The target is an F5/8 type C domain-containing protein from Cyanophyceae.

Target sequence: MRKEIVDSGPLNPRSATTGELDIINIATVQLTSEDSDHPIERVFDQQHGKGATYWAAATSGPQTITLVFDQPQVIRKIQLEIEEVEVSRTQVLQISVSHNGGQSFEKVLEQDYTFSPPGTTFQCEDWTVNLEQVTHFSLKIIPDRDHHLALAKLSSLILYCLDGSC

Starting minibinder sequence: NRKASEEEKEIFREMTDTLYALRQYFKKEIEKGNDETKEEREKVLKIIEGLIEFARKNFGDDKKVFEEFIRAFKRLMEVLKQ

The predicted pose of the binder on its target:
Amino acid sequence: MRKEIVDSGPLNPRSATTGELDIINIATVQLTSEDSDHPIERVFDQQHGKGATYWAAATSGPQTITLVFDQPQVIRKIQLEIEEVEVSRTQVLQISVSHNGGQSFEKVLEQDYTFSPPGTTFQCEDWTVNLEQVTHFSLKIIPDRDHHLALAKLSSLILYCLDGSC
Amino acid sequence: NRKASEEEKEIFREMTDTLYALRQYFKKEIEKGNDETKEEREKVLKIIEGLIEFARKNFGDDKKVFEEFIRAFKRLMEVLKQ
């Protein structure tokens, strides 16, 4: 026998009203590398701000992180955070999505992030987008525009649907 | 002049990528907890990390720096053959 407690209030415990996608439970994360001390789980662990946990690449050069959704998703907002406290560099980030099971990708945006420790060490972004039927969300990260020997890093990635029907 | 060639810079990047791969390998081997060789592996990991830091801090056009890095890299490779 399954028991349900019915609450006529506005709140739902899993509450889609916040619109945040539960990426760990709805997607497979594919990645090109990870430092064993800074695995990809650190991007999705609800840690924010300076000194928070992060994913780091295990090799220099471009990296790709792809979210493969169990079911197509609606994405209305993208939030991310990046921190670099050791080296001056310009990390380039490119977001692409697929609507057809990864057969083709459309470019959504590209952004550069320049770090100059100890001055500029932390960047965060909040983008409004209008993406529907997203089967794959791909993040290409170039760790340094000038091809220095840096490692790509990512501290947080949050996707929102913000649609009442999610 | 003491400039490194584009070929020398590419070799420098390739050697550094090898160091990153070795760093991950030794981190994983240390985590497996083989106590008999753990201290030796930790010493090798420190050498690898030191060479990576040297490469990041000194990457540029200076040919003398590239030659020093190559010599240190070759010494590490000799140690790893044992």

All structures and binding effects described here, however plausible, are computed predictions and have not been measured.

## Positions 13 and 31

Problem: What does R13Y+E31R, in the binder's first helix, do to the starting design?

Solution: It is predicted to improve binding. E31 sat near the like-charged target D37, whereas R31 forms a salt bridge with it, rests against target S36 and hydrogen-bonds to that serine's backbone. Y13 lies against target L149, as R13 did, and binder F59 gains contact with target H147. Turning repulsion into attraction is a likely reason, though neither substitution is tested alone. Both are carried forward.

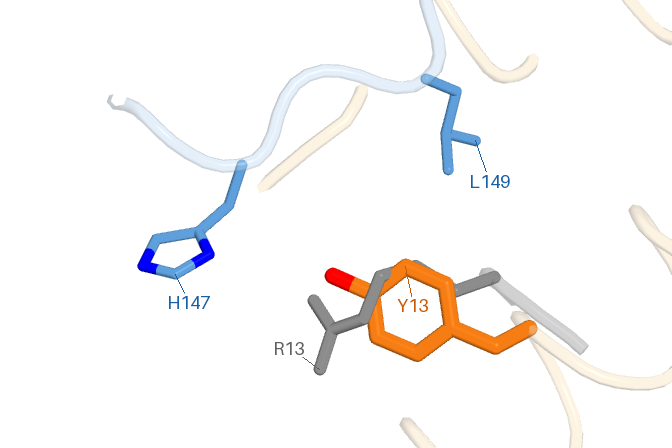
R13Y near target H147 and L149, with the old side chain in gray, the new one in orange and target residues in blue. These views use one predicted model apiece and draw its polar contacts as dashes; the text goes by what most predictions agree on, which may be fewer bonds.

## Positions 12 and 24

Problem: How does the best design so far respond to F12M+Q24I, both in helix 1?

Solution: The predicted loss is large, and the variant cannot be placed reliably on the target. F12 touched target L149, while Q24 lay against target D35 and A58 and hydrogen-bonded to D35 and the S36 backbone. Isoleucine's side chain cannot make those bonds, which may explain the loss, although F12M could contribute. Neither is kept.

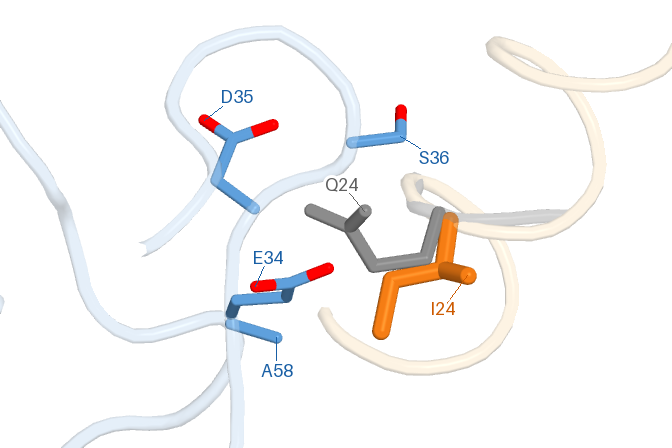
Q24I near target D35, S36 and A58, with the variant laid onto the earlier design's pose.

## Positions 20 and 23

Problem: What follows from Y20F+R23H, a turn apart on helix 1?

Solution: The pair is predicted to be very damaging and is dropped. Y20 covered target T59, S60 and L151 and hydrogen-bonded to the L149 backbone, and R23 formed a salt bridge with target D35. Phenylalanine lacks the hydroxyl, and histidine is shorter than arginine and mostly neutral. With the variant's pose uncertain, either change could be responsible.

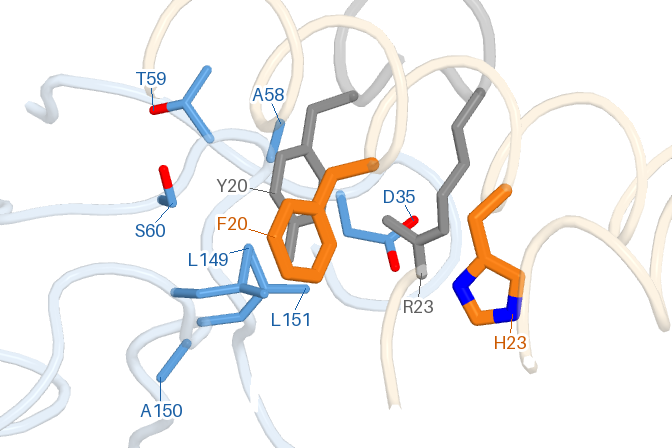
Y20F+R23H near target D35, T59, S60, L149 and L151.

## Positions 23 and 59

Problem: How does R23Q in helix 1 fare alongside F59Y in a binder loop?

Solution: R23Q+F59Y is computed to be strongly unfavorable, with no dependable binding arrangement. Glutamine has no charge to pair with target D35, and tyrosine adds a hydroxyl to the ring that sat against target H147 and L149. Losing the salt bridge is a plausible cause, but it is not isolated. R23 and F59 stay.

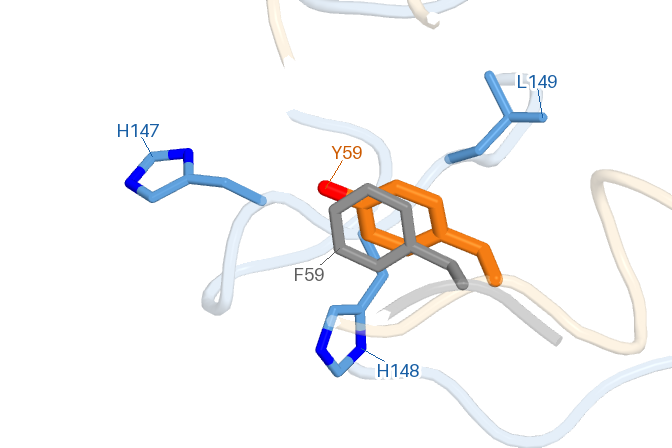
F59Y beside target H147, H148 and L149.

## Positions 20 and 56

Problem: What is the effect of Y20I+R56Y, one substitution in each of the first two helices?

Solution: This variant is far inferior by the score and is set aside. Branched isoleucine replaces the ring that spanned target T59, S60 and L151, and a rigid ring replaces the flexible R56 that lay against target V87. Either might fit poorly, but the pose is too uncertain to tell.

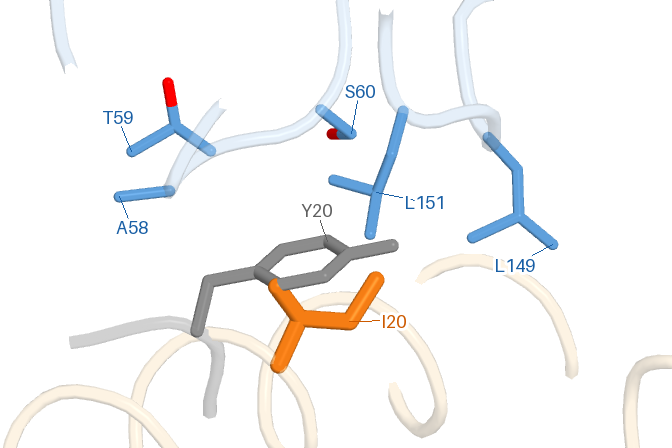
Y20I near target T59, S60, L149 and L151.

## Positions 20 and 28

Problem: What happens with Y20L+K28E in helix 1?

Solution: The pair is predicted to be tolerated, with essentially no change. L20 retains contact with target T59, S60 and L151 but loses the hydrogen bond to the L149 backbone. E28 gives up the contact K28 had with target S36. The tyrosine's hydrogen bond therefore seems dispensable, at least in this pairing. The best design so far keeps Y20 and K28.

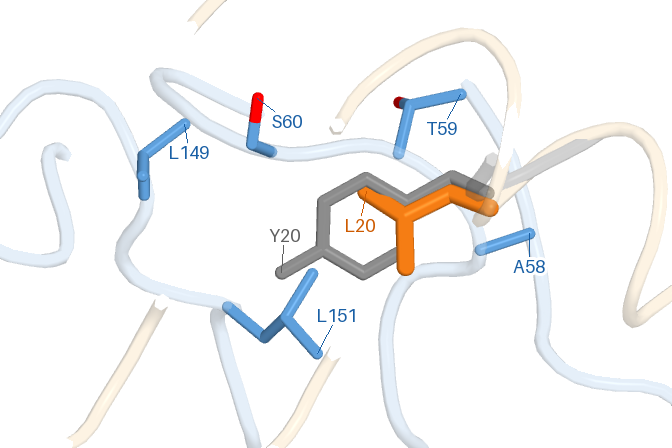
Y20L near target T59, S60, L149 and L151.

## Positions 23 and 56

Problem: Where does R23I+R56W, replacing an arginine in each of the first two helices, leave the design?

Solution: It is predicted to impair binding severely, and no trustworthy pose emerges. Isoleucine cannot form the salt bridge with target D35, and tryptophan may be too bulky beside target V87. Their shares of the loss cannot be separated, and neither is retained.

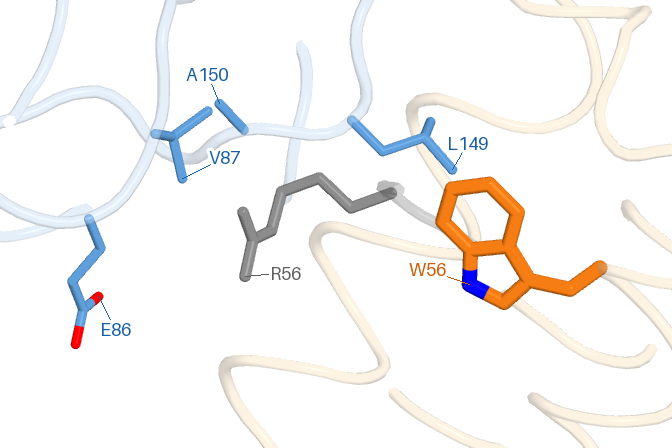
R56W near target V87, L149 and A150, with the variant laid onto the earlier design's pose.

## Positions 12 and 31

Problem: How does F12Y+R31L, toward opposite ends of helix 1, compare with the best design so far?

Solution: It is inferior by the score, and its placement is uncertain. Tyrosine adds a polar group where F12 met the nonpolar target L149. Leucine can reproduce neither R31's salt bridge with target D37 nor its hydrogen bond to the S36 backbone. Either change could matter, and both are discarded.

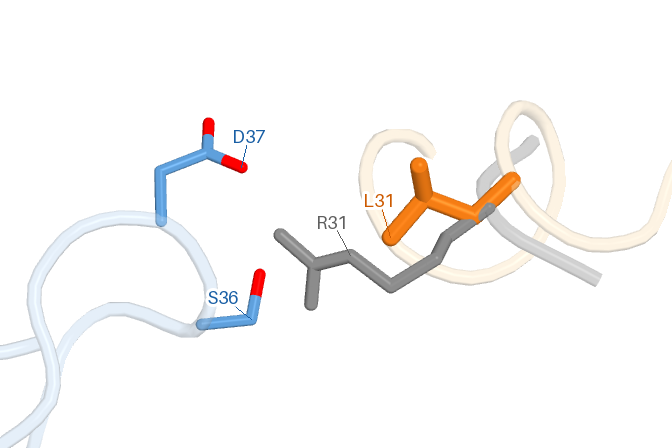
R31L beside target S36 and D37.

## Positions 20 and 31

Problem: What comes of Y20M+R31H in helix 1?

Solution: A large predicted loss results, without a reliable pose. Flexible methionine replaces the ring over target T59, S60 and L151, while histidine probably lacks the reach and charge to pair with target D37. Since leucine was tolerated at position 20, suspicion falls partly on R31H, though methionine may also fit badly. Y20 and R31 remain.

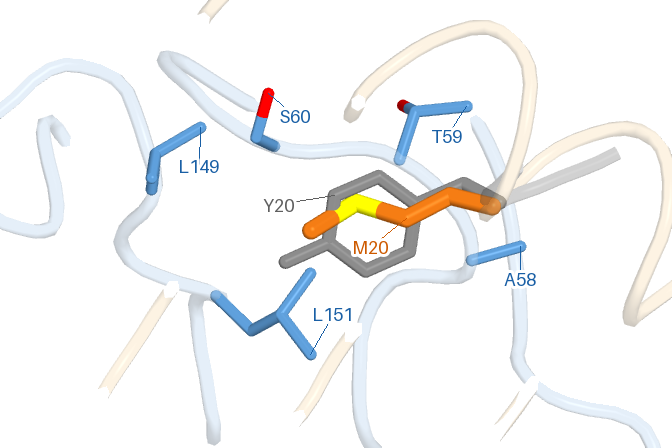
Y20M near target T59, S60, L149 and L151.

## Positions 23 and 59 again

Problem: What does R23N in helix 1 do together with F59W in the loop?

Solution: R23N+F59W is computed to be highly unfavorable and is not adopted. The pose is again doubtful. Short, neutral asparagine cannot make the salt bridge to target D35, and tryptophan enlarges the ring beside target H147 and L149. All four replacements of R23 so far accompany large losses, suggesting that its charge and reach matter, though each comes with a second substitution.

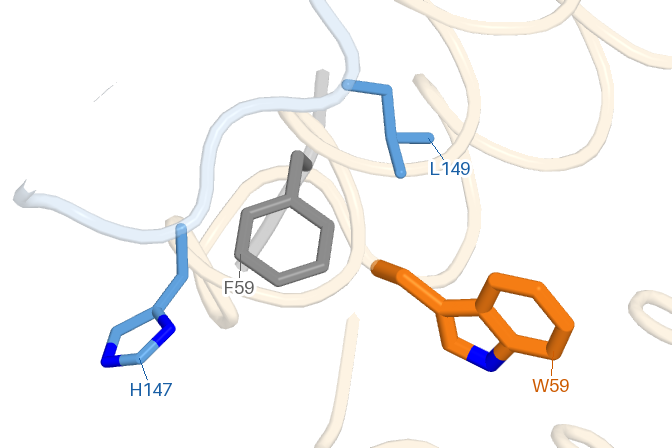
F59W near target H147 and L149, with the variant laid onto the earlier design's pose.

## Positions 17 and 56

Problem: How does D17S in helix 1 combine with R56L in helix 2?

Solution: D17S+R56L is predicted to be advantageous. S17 only grazes target S60, as D17 does in the preceding best design. L56 keeps the contact R56 had with target V87 and adds L149. A medium-sized nonpolar side chain plausibly suits these two hydrophobic residues, although D17S may share the credit. Both join the best design so far.

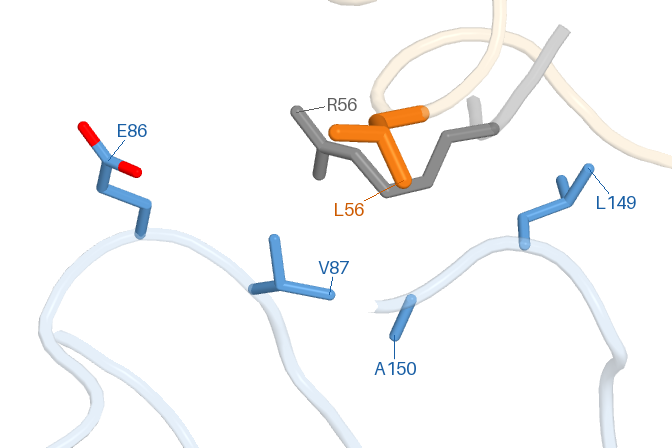
R56L near target V87, L149 and A150.

## Positions 12 and 59

Problem: What is the result of F12A+F59D, replacing phenylalanines in helix 1 and the loop?

Solution: The variant is computed to be unfavorable and is left behind. A12 scarcely reaches target L149. D59 still touches target H147 and L149 and gains a hydrogen bond to the L149 backbone, but its negative charge sits near target D144. Binder Q24 and D62 also gain hydrogen bonds, to target S36 and H148 respectively. Repulsion and reduced nonpolar contact may outweigh these additions.

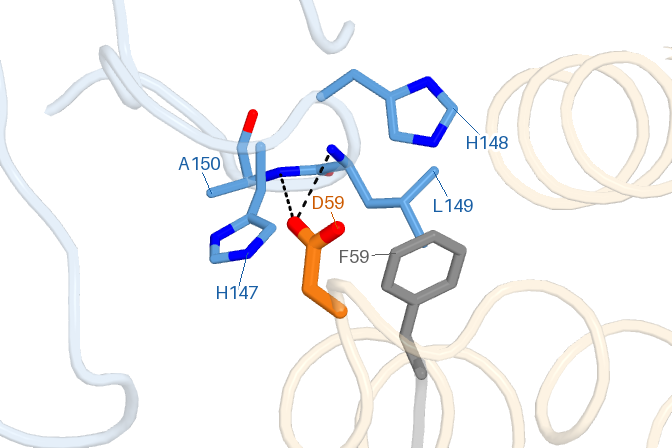
F59D near target H147, H148, L149 and A150.

## Positions 21 and 32

Problem: What does A21E+K32E, placing two glutamates in helix 1, change?

Solution: It brings a predicted gain, and both substitutions are carried forward. Neither position touches the target consistently before or after, so the contacts do not explain the result.

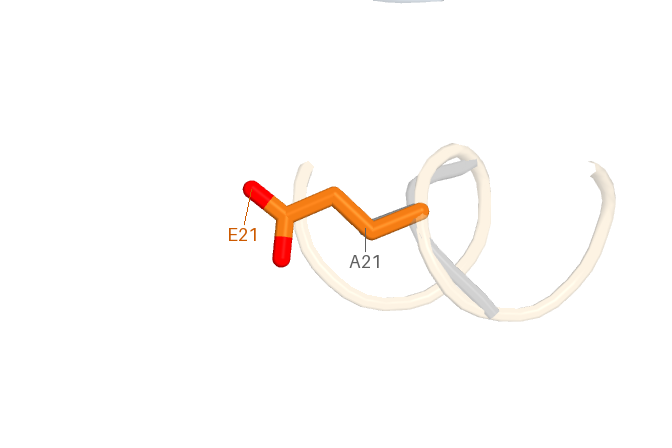
A21E, with no target residue close enough to be drawn.

## Position 16

Problem: How does T16W, in the middle of helix 1, fare alone?

Solution: It is predicted to impair binding. T16 rests against target L149, and W16 keeps that contact while adding a hydrogen bond to the L149 backbone. The contacts alone do not account for the loss, but the much larger side chain may be awkward to accommodate. T16 stays.

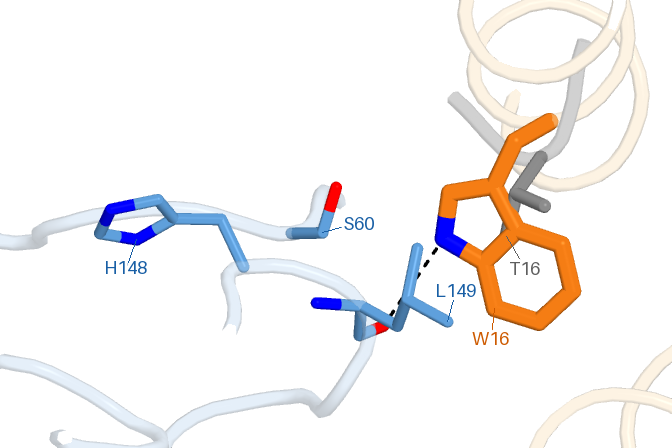
T16W near target S60, H148 and L149.

## Position 12

Problem: What does F12V in helix 1 do by itself?

Solution: It is superior by the score and enters the best design so far. F12 lay against target L149, whereas V12 only brushes it, so added contact is not the explanation. The ring appears unnecessary, and the earlier losses involving position 12 may owe much to the accompanying substitutions.

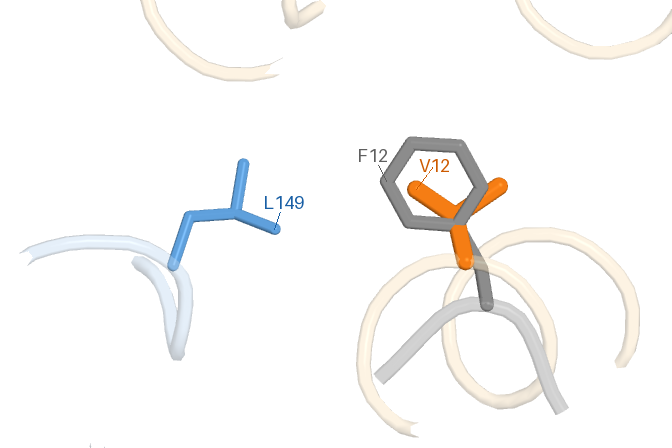
F12V beside target L149.

## Position 46

Problem: What is the effect of the charge reversal K46E in helix 2?

Solution: It is computed to be neutral. Neither lysine nor glutamate makes a lasting contact with the target here, which fits the lack of change. K46 is retained.

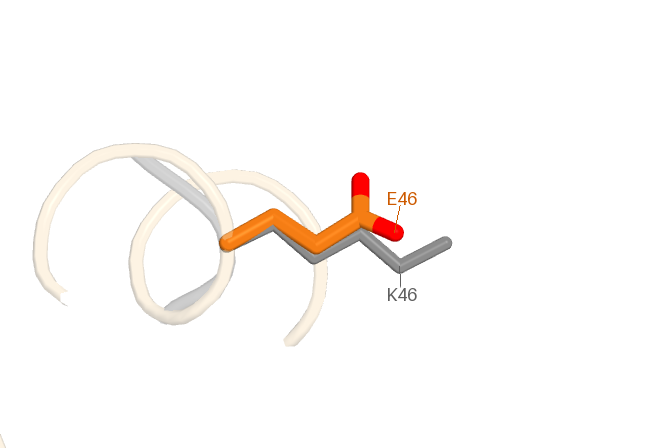
K46E, with no target residue close enough to be drawn.

## What the predictions favor

The best design overall carries F12V+R13Y+D17S+A21E+E31R+K32E+R56L. It is far superior to the start by the score, and its interface is predicted with confidence.

Final sequence: NRKASEEEKEIVYEMTSTLYELRQYFKKEIREGNDETKEEREKVLKIIEGLIEFALKNFGDDKKVFEEFIRAFKRLMEVLKQ

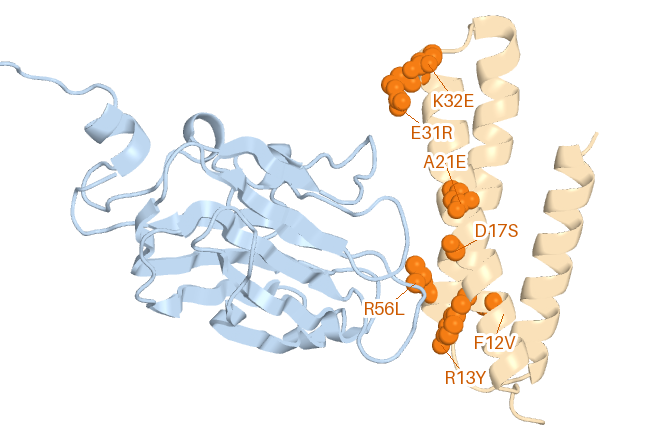
The final complex, with the target in pale blue, the binder in pale orange and side chains that differ from the start as orange spheres.

The predictions favor nonpolar contact around target L149, supplied by binder Y13, T16, L56 and F59. L56 also reaches target V87 and A150, F59 meets H147, and Y13 meets H148. Binder Y20 lies against target S60 and L151 and hydrogen-bonds to the L149 backbone, though leucine is tolerated there in one pairing. At binder position 12, valine is favored over phenylalanine.

The target's acidic D35–D37 stretch appears to want long, positive side chains and hydrogen-bond partners. Binder R23 pairs with D35, K27 pairs with D35 and D37, and Q24 hydrogen-bonds to D35 and the S36 backbone. R31 hydrogen-bonds to S36, although its earlier salt bridge is absent from the final model.

The predictions argue against tryptophan at binder position 16. Less certainly, because the substitutions come in pairs, they discourage replacing R23, Q24, R31 or F59, putting an aromatic ring at position 56, and placing negative charge near target D37 or D144.